Researcher: The target is a ferredoxin from Actinomycetes: MNTKIIVDRDKCLGAGLCTLAPSYFELGDDGKVELPHGGDVADGDMREVNDAVTMCPAEAISLQRDA

The starting minibinder is: SRARRYRHPLSRRDFDEIDREMRRLAALDDGFDEMLEILEVVAENLPPAMRRRILKIARRLRRMRSRLSPRERNVIALRLFQAIRRMWLRANQ

Predicted starting complex, target first:
Amino acid sequence: MNTKIIVDRDKCLGAGLCTLAPSYFELGDDGKVELPHGGDVADGDMREVNDAVTMCPAEAISLQRDA
Amino acid sequence: SRARRYRHPLSRRDFDEIDREMRRLAALDDGFDEMLEILEVVAENLPPAMRRRILKIARRLRRMRSRLSPRERNVIALRLFQAIRRMWLRANQ
Repeated sequence: MNTKIIVDRDKCLGAGLCTLAPSYFELGDDGKVELPHGGDVADGDMREVNDAVTMCPAEAISLQRDA
Repeated sequence: SRARRYRHPLSRRDFDEIDREMRRLAALDDGFDEMLEILEVVAENLPPAMRRRILKIARRLRRMRSRLSPRERNVIALRLFQAIRRMWLRANQ
């Protein structure tokens, strides 16, 4: 079971609420969301990552679950 | 003097009171600045790493203020508080 974070940097407003999950999200030099560790989500971290998806005011963050 | 309001670890009652105040301010066109002040007070009562993250976000939101409508910035501030509240409830259950 693999969950990957997908970011749409064009939608990102740069508010940075997602950085409350700092293992998964940072703001880059252009002030937009980046995935410092590639976006793979550990099963134990799904709640934290789902919070970041929900918090994003621009809907710039989503999850892809593949088998 | 702002720090005097919440000198000890925040209680659930404190979060409920703050939630009511944040919601009242979110309905006002000029509520954003006070919402951020409350968030900064909340942050001073949280662990250092979380405090730093919240204060950094608050600083960014102040810089963005003029690029957002009153409603948009109030919604963002309220979302930040609700996220903090959820994280706190998980850690203190």

Modeller: All the structures and outcomes here are computed predictions, unverified by measurement.

Researcher: Is the binder predicted to be worse after R53W and R79W?

Modeller: Yes, it is predicted to bind worse. Binder R53 lies against target L20 and P22, while W53 contacts L17, T19, L20 and M55. Binder W79 rests on target M55 and P57, giving up arginine's hydrogen bond to the C56 backbone. Other contacts fade, including binder R86's salt bridge to target D51, so the bulky rings may disturb the fit. The starting sequence remains the working design.

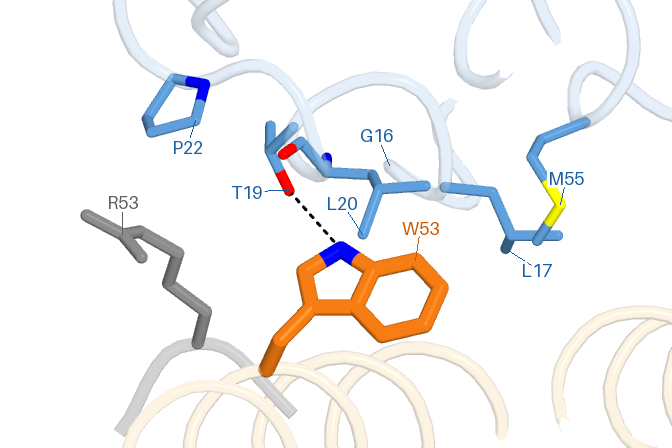
R53W near target L17, T19, L20, P22 and M55, with the old side chain gray, the new one orange and target residues blue. Throughout, dashed lines are the polar contacts of just the one model drawn; a bond that most other predictions lack is treated as absent in the text.

Researcher: What about L61V with L80R? Worth it?

Modeller: Probably not; predicted binding falls sharply, and the binder has no reliable placement. Its leucines, both on helices, touch target A15 and L17 respectively. Valine has less reach, and arginine brings charge to a greasy contact; either could be responsible.

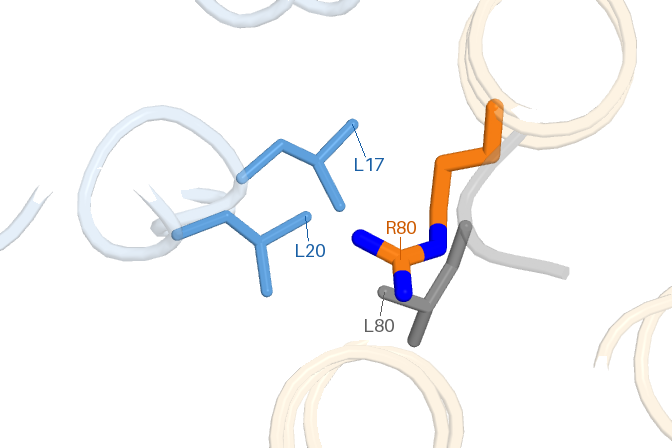
L80R beside target L17 and L20.

Researcher: Is R86M tolerated without loss of predicted affinity?

Modeller: Yes, and predicted affinity even improves. Methionine trades the salt bridge with target D51 for simple packing against it. Binder I54 gains target L20 and binder I76 gains target A15, though binder L80 leaves target L17. The helices may settle better without that charge pair. R86M joins the working design.

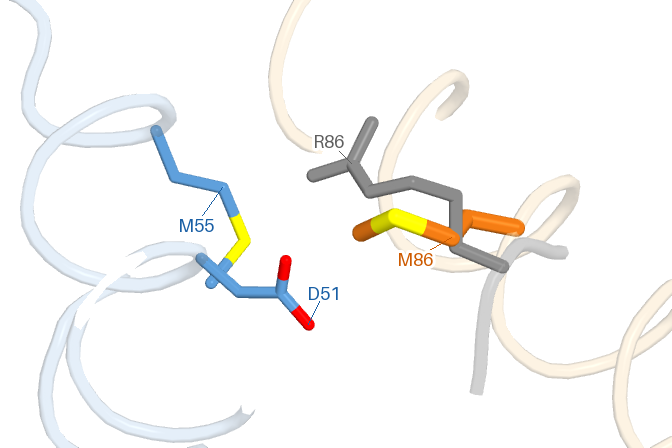
R86M beside target D51 and M55.

Researcher: Does I57F compromise predicted binding relative to the working design?

Modeller: Yes, severely, and no convincing complex emerges. Binder I57 nestles against target G16, L17 and L20, a spot that is probably too tight for an aromatic ring.

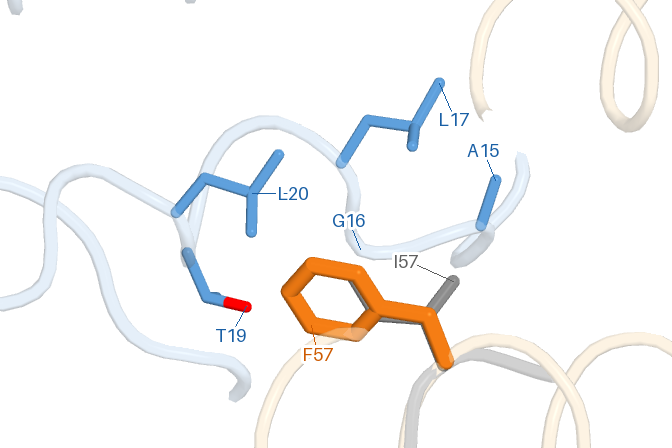
I57F near target G16, L17 and L20.

Researcher: Suppose R60M were introduced. What would happen to binding?

Modeller: It would probably weaken greatly, as the model cannot place this variant with confidence. Binder R60 lies against target A15 and L27. Methionine keeps a long, flexible chain, which suggests that arginine's charged, hydrogen-bonding tip matters here.

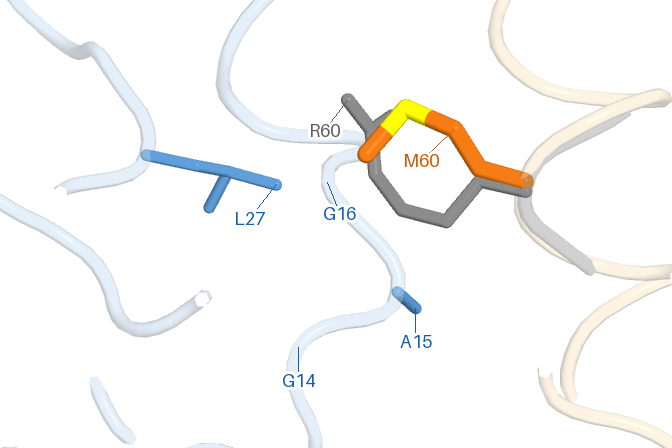
R60M, overlaid on the earlier design's pose, near target G14, A15 and L27.

Researcher: Is R79V with R90Y likely to strengthen binding?

Modeller: No, the pair is predicted to weaken it. Binder V79 touches target L17 and M55 but cannot replace arginine's hydrogen bonds to the M55 and C56 backbone. Binder R90 forms a salt bridge with target D51, despite the like charge of target R47 nearby, whereas Y90 makes no lasting contact. Either polar loss could matter.

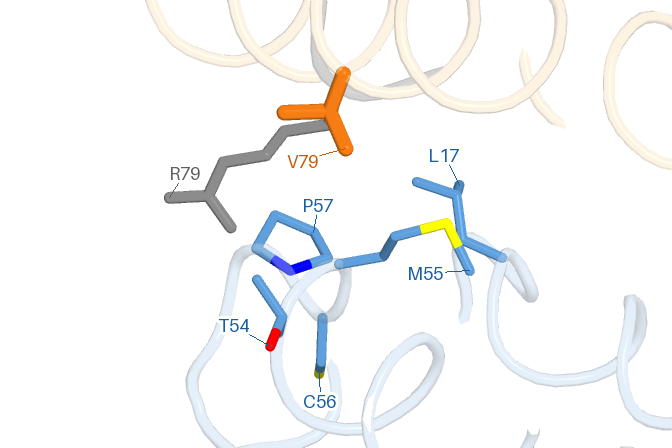
R79V near target L17, M55, C56 and P57.

Researcher: Is the binder predicted to be worse after D30G?

Modeller: No, it should bind about the same. Neither residue at this binder loop position keeps contact with the target. The working design retains D30.

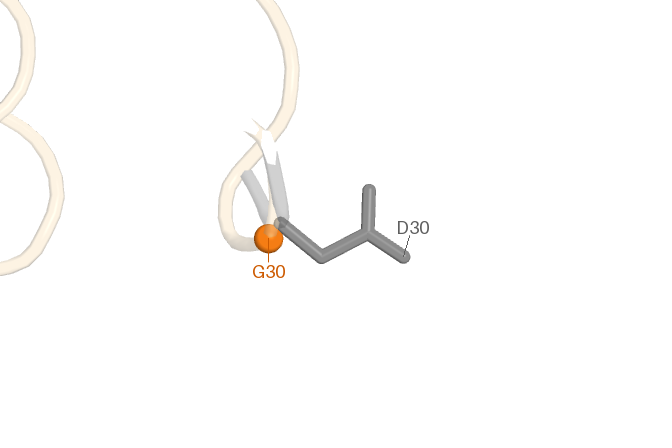
D30G, with no target residue close enough to be drawn.

Researcher: How about M35Q with V42A? Worth it?

Modeller: Probably, yes. A gain in binding is predicted. Both sit on the binder's third helix, with no steady target contact before or after. Elsewhere, binder E72, V75 and L80 pick up target L13, P57 and L17 respectively, while binder M86 leaves target D51. The effect looks indirect, perhaps through helix packing, and cannot be assigned to either change alone. Both carry forward.

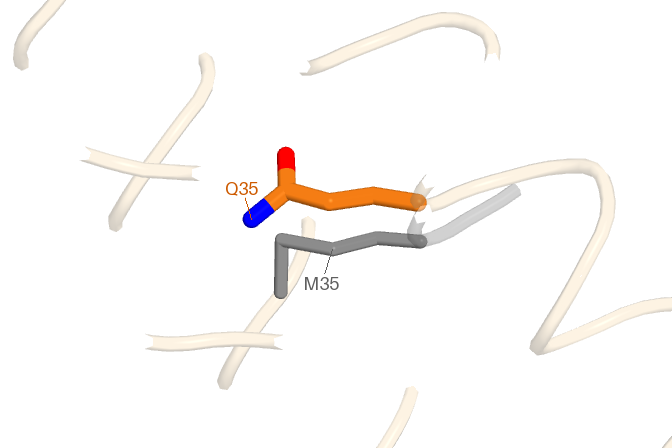
M35Q, with no target residue within drawing range.

Researcher: Are I54D and R60E tolerated without loss of predicted affinity?

Modeller: No, predicted affinity drops steeply, and the binding position becomes uncertain. Binder I54 covers target L20, a poor partner for aspartate. Binder R60 now donates hydrogen bonds to the backbone of target G14 and G31, which glutamate cannot do. Both changes could contribute.

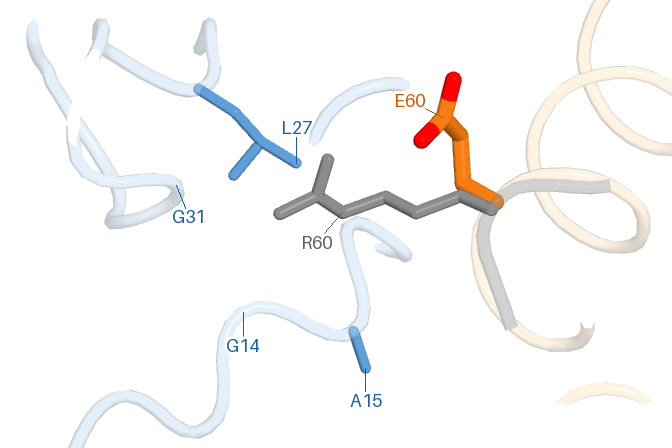
R60E, superimposed on the earlier design's pose, near target G14, L27 and G31.

Researcher: Do E72A and R79L compromise predicted binding?

Modeller: Yes, by a wide margin. Binder E72 leans on target L13, but alanine loses that contact. Binder L79 touches target P57 without arginine's hydrogen bonds to the T54 and C56 backbone. Binder V75 and L80 also disengage, suggesting that this helix sits less securely.

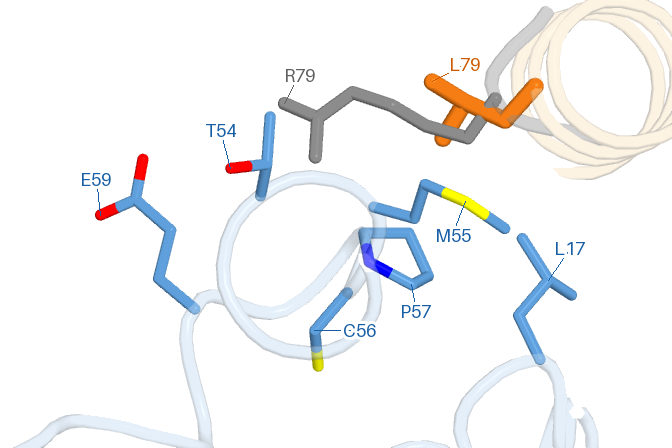
R79L near target T54, C56 and P57.

Researcher: Suppose V75R were introduced. What would happen to binding?

Modeller: It would probably weaken. Valine packs against target P57, whereas arginine hydrogen-bonds to that residue's backbone. Some contacts appear elsewhere, but binder R60 loses its bond to target G31, and binder E72 leaves target L13. Those losses may outweigh the gains.

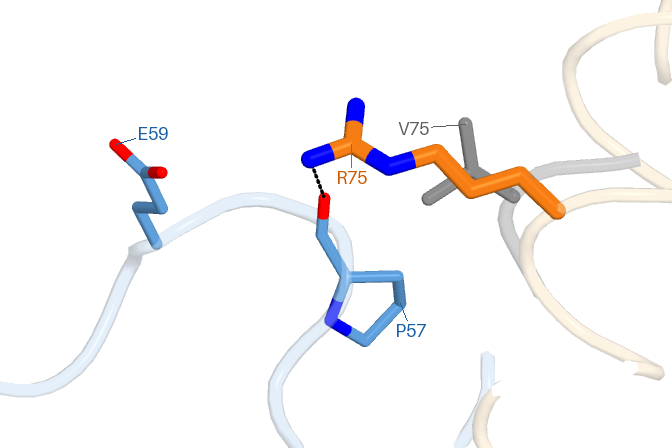
V75R beside target P57 and E59.

Researcher: Is R60Y with V75N likely to strengthen binding?

Modeller: No, it is predicted to weaken it greatly, leaving no dependable complex. Tyrosine is unlikely to reproduce binder R60's bonds to target G14 and G31, and asparagine puts a polar group against target P57. The R60M result makes position 60 the likelier cause.

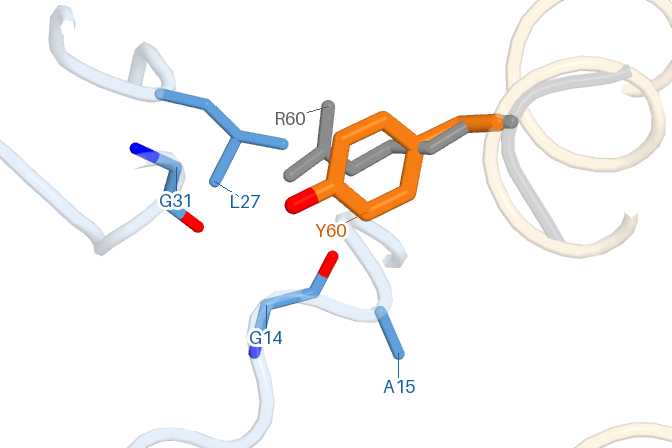
R60Y, laid over the earlier design's pose, near target G14, L27 and G31.

Researcher: Is the binder predicted to be worse after E72F and R79L?

Modeller: Yes, far worse, and the model cannot say where it sits. Phenylalanine might seem a good partner for target L13, but leucine again lacks binder R79's ability to bond to target T54 and C56. The shared R79L is suspect, though it always comes with another change.

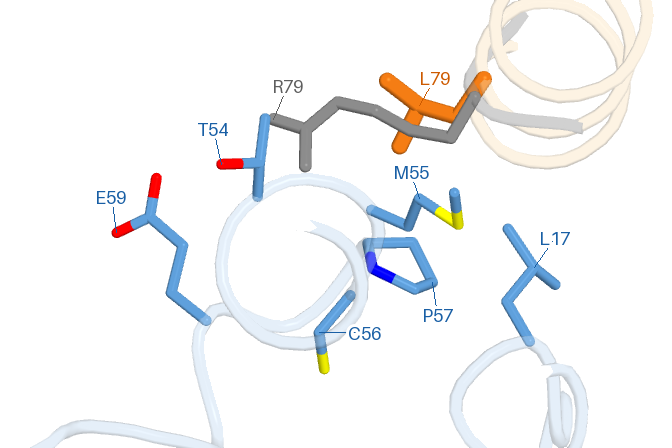
R79L, placed on the earlier design's pose, near target T54, C56 and P57.

Researcher: And the binder changes G31E and L61N? Worth it?

Modeller: Probably, yes; predicted binding rises. Binder N61 keeps leucine's packing on target A15 and adds a hydrogen bond to its backbone, while binder M86 gains target D51 and M55. Binder position 31, in a loop, has no steady target contact either way. The new bond is a plausible explanation, though G31E may contribute. Both enter the working design.

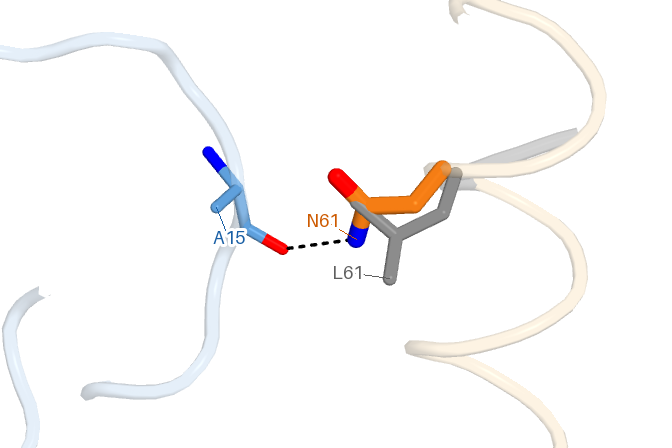
L61N beside target A15.

Researcher: Are I76F and R90E tolerated without loss of predicted affinity?

Modeller: No, much of the predicted affinity is lost. Binder I76 touches target A15 and P57, whereas phenylalanine shifts to A15 and L17. Binder E90 might be expected to pair with target R47, yet it makes no stable contact, and the salt bridge to target D51 disappears. Ring bulk and charge reversal are both plausible causes.

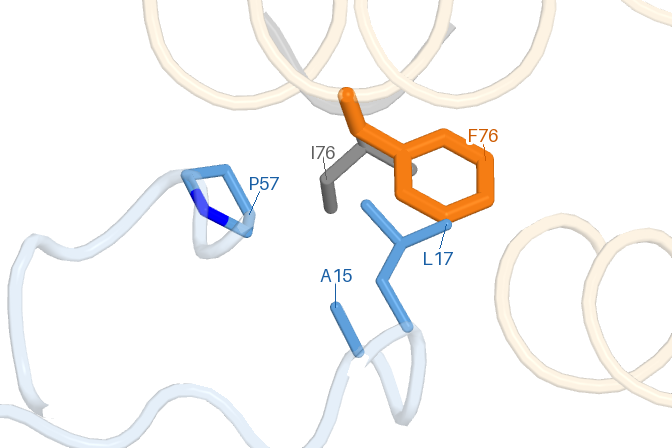
I76F near target A15, L17 and P57.

Researcher: Does V75R compromise predicted binding in the present working design?

Modeller: No, this time it roughly matches it. Arginine keeps valine's packing on target P57, bonds to its backbone and forms a salt bridge with target E59. The earlier losses do not recur, so the effect seems to depend on the surrounding sequence. With no clear gain, V75 stays.

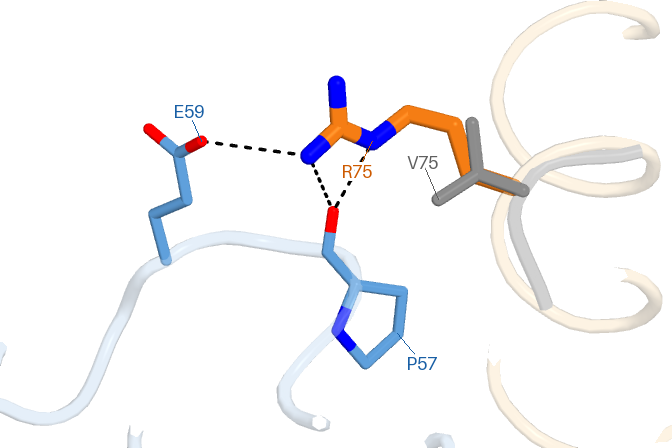
V75R next to target P57 and E59.

Researcher: Suppose R53M and V75L were introduced. What would happen to binding?

Modeller: Probably little change at all. Binder position 53 swaps target P22 for L20, and leucine at 75 only grazes target P57. Both positions seem to allow some variation, and neither change is kept.

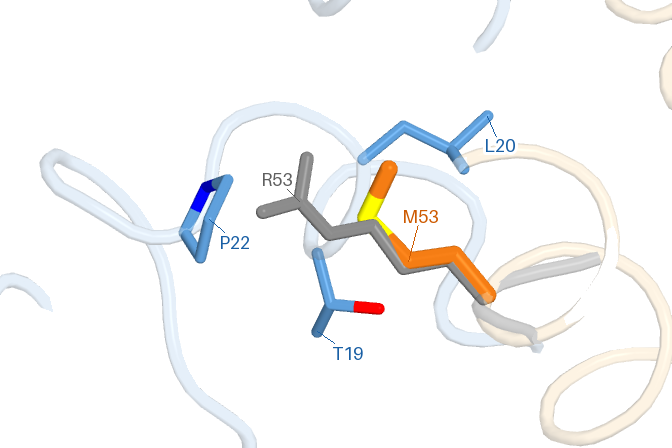
R53M near target T19, L20 and P22.

Researcher: Which design comes out best, and what does this target want?

Modeller: The best carries G31E, M35Q, V42A, L61N and R86M. It is predicted to bind far better than the start, with a confidently modelled interface.

Its sequence is: SRARRYRHPLSRRDFDEIDREMRRLAALDDEFDEQLEILEVAAENLPPAMRRRILKIARRNRRMRSRLSPRERNVIALRLFQAIRMMWLRANQ

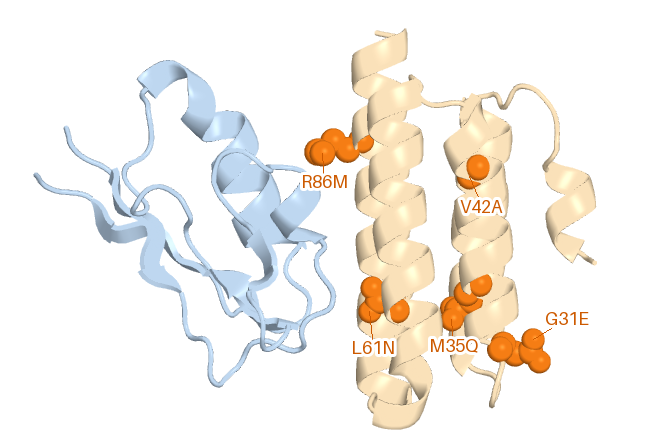
The final complex, with the target pale blue, the binder pale orange and side chains that differ from the start as orange spheres.

Modeller: The predictions favor two binder helices combining aliphatic packing with hydrogen bonds to the target's loop backbone. Binder I54, I57, L80 and M87 cover target L17 and L20, while binder I76 meets target A15 and P57. Binder A83 and M86 lie against target M55, with methionine preferred over arginine at 86.

For polar contacts, they favor binder R60 at target G14 and G31, binder N61 at target A15, binder R79 at target T54 and C56, and binder R90 at target D51. The cases for I57 and R60 rest on single changes, while those for N61, R79 and R90 rest on pairs.

The predictions argue against a ring at binder 57 or replacing R60 and, less certainly, against a ring at 76, charges at 54 or 80, and hydrophobic substitutes for R79. Extra contacts alone do not ensure better predicted binding, and positions away from the target can still matter.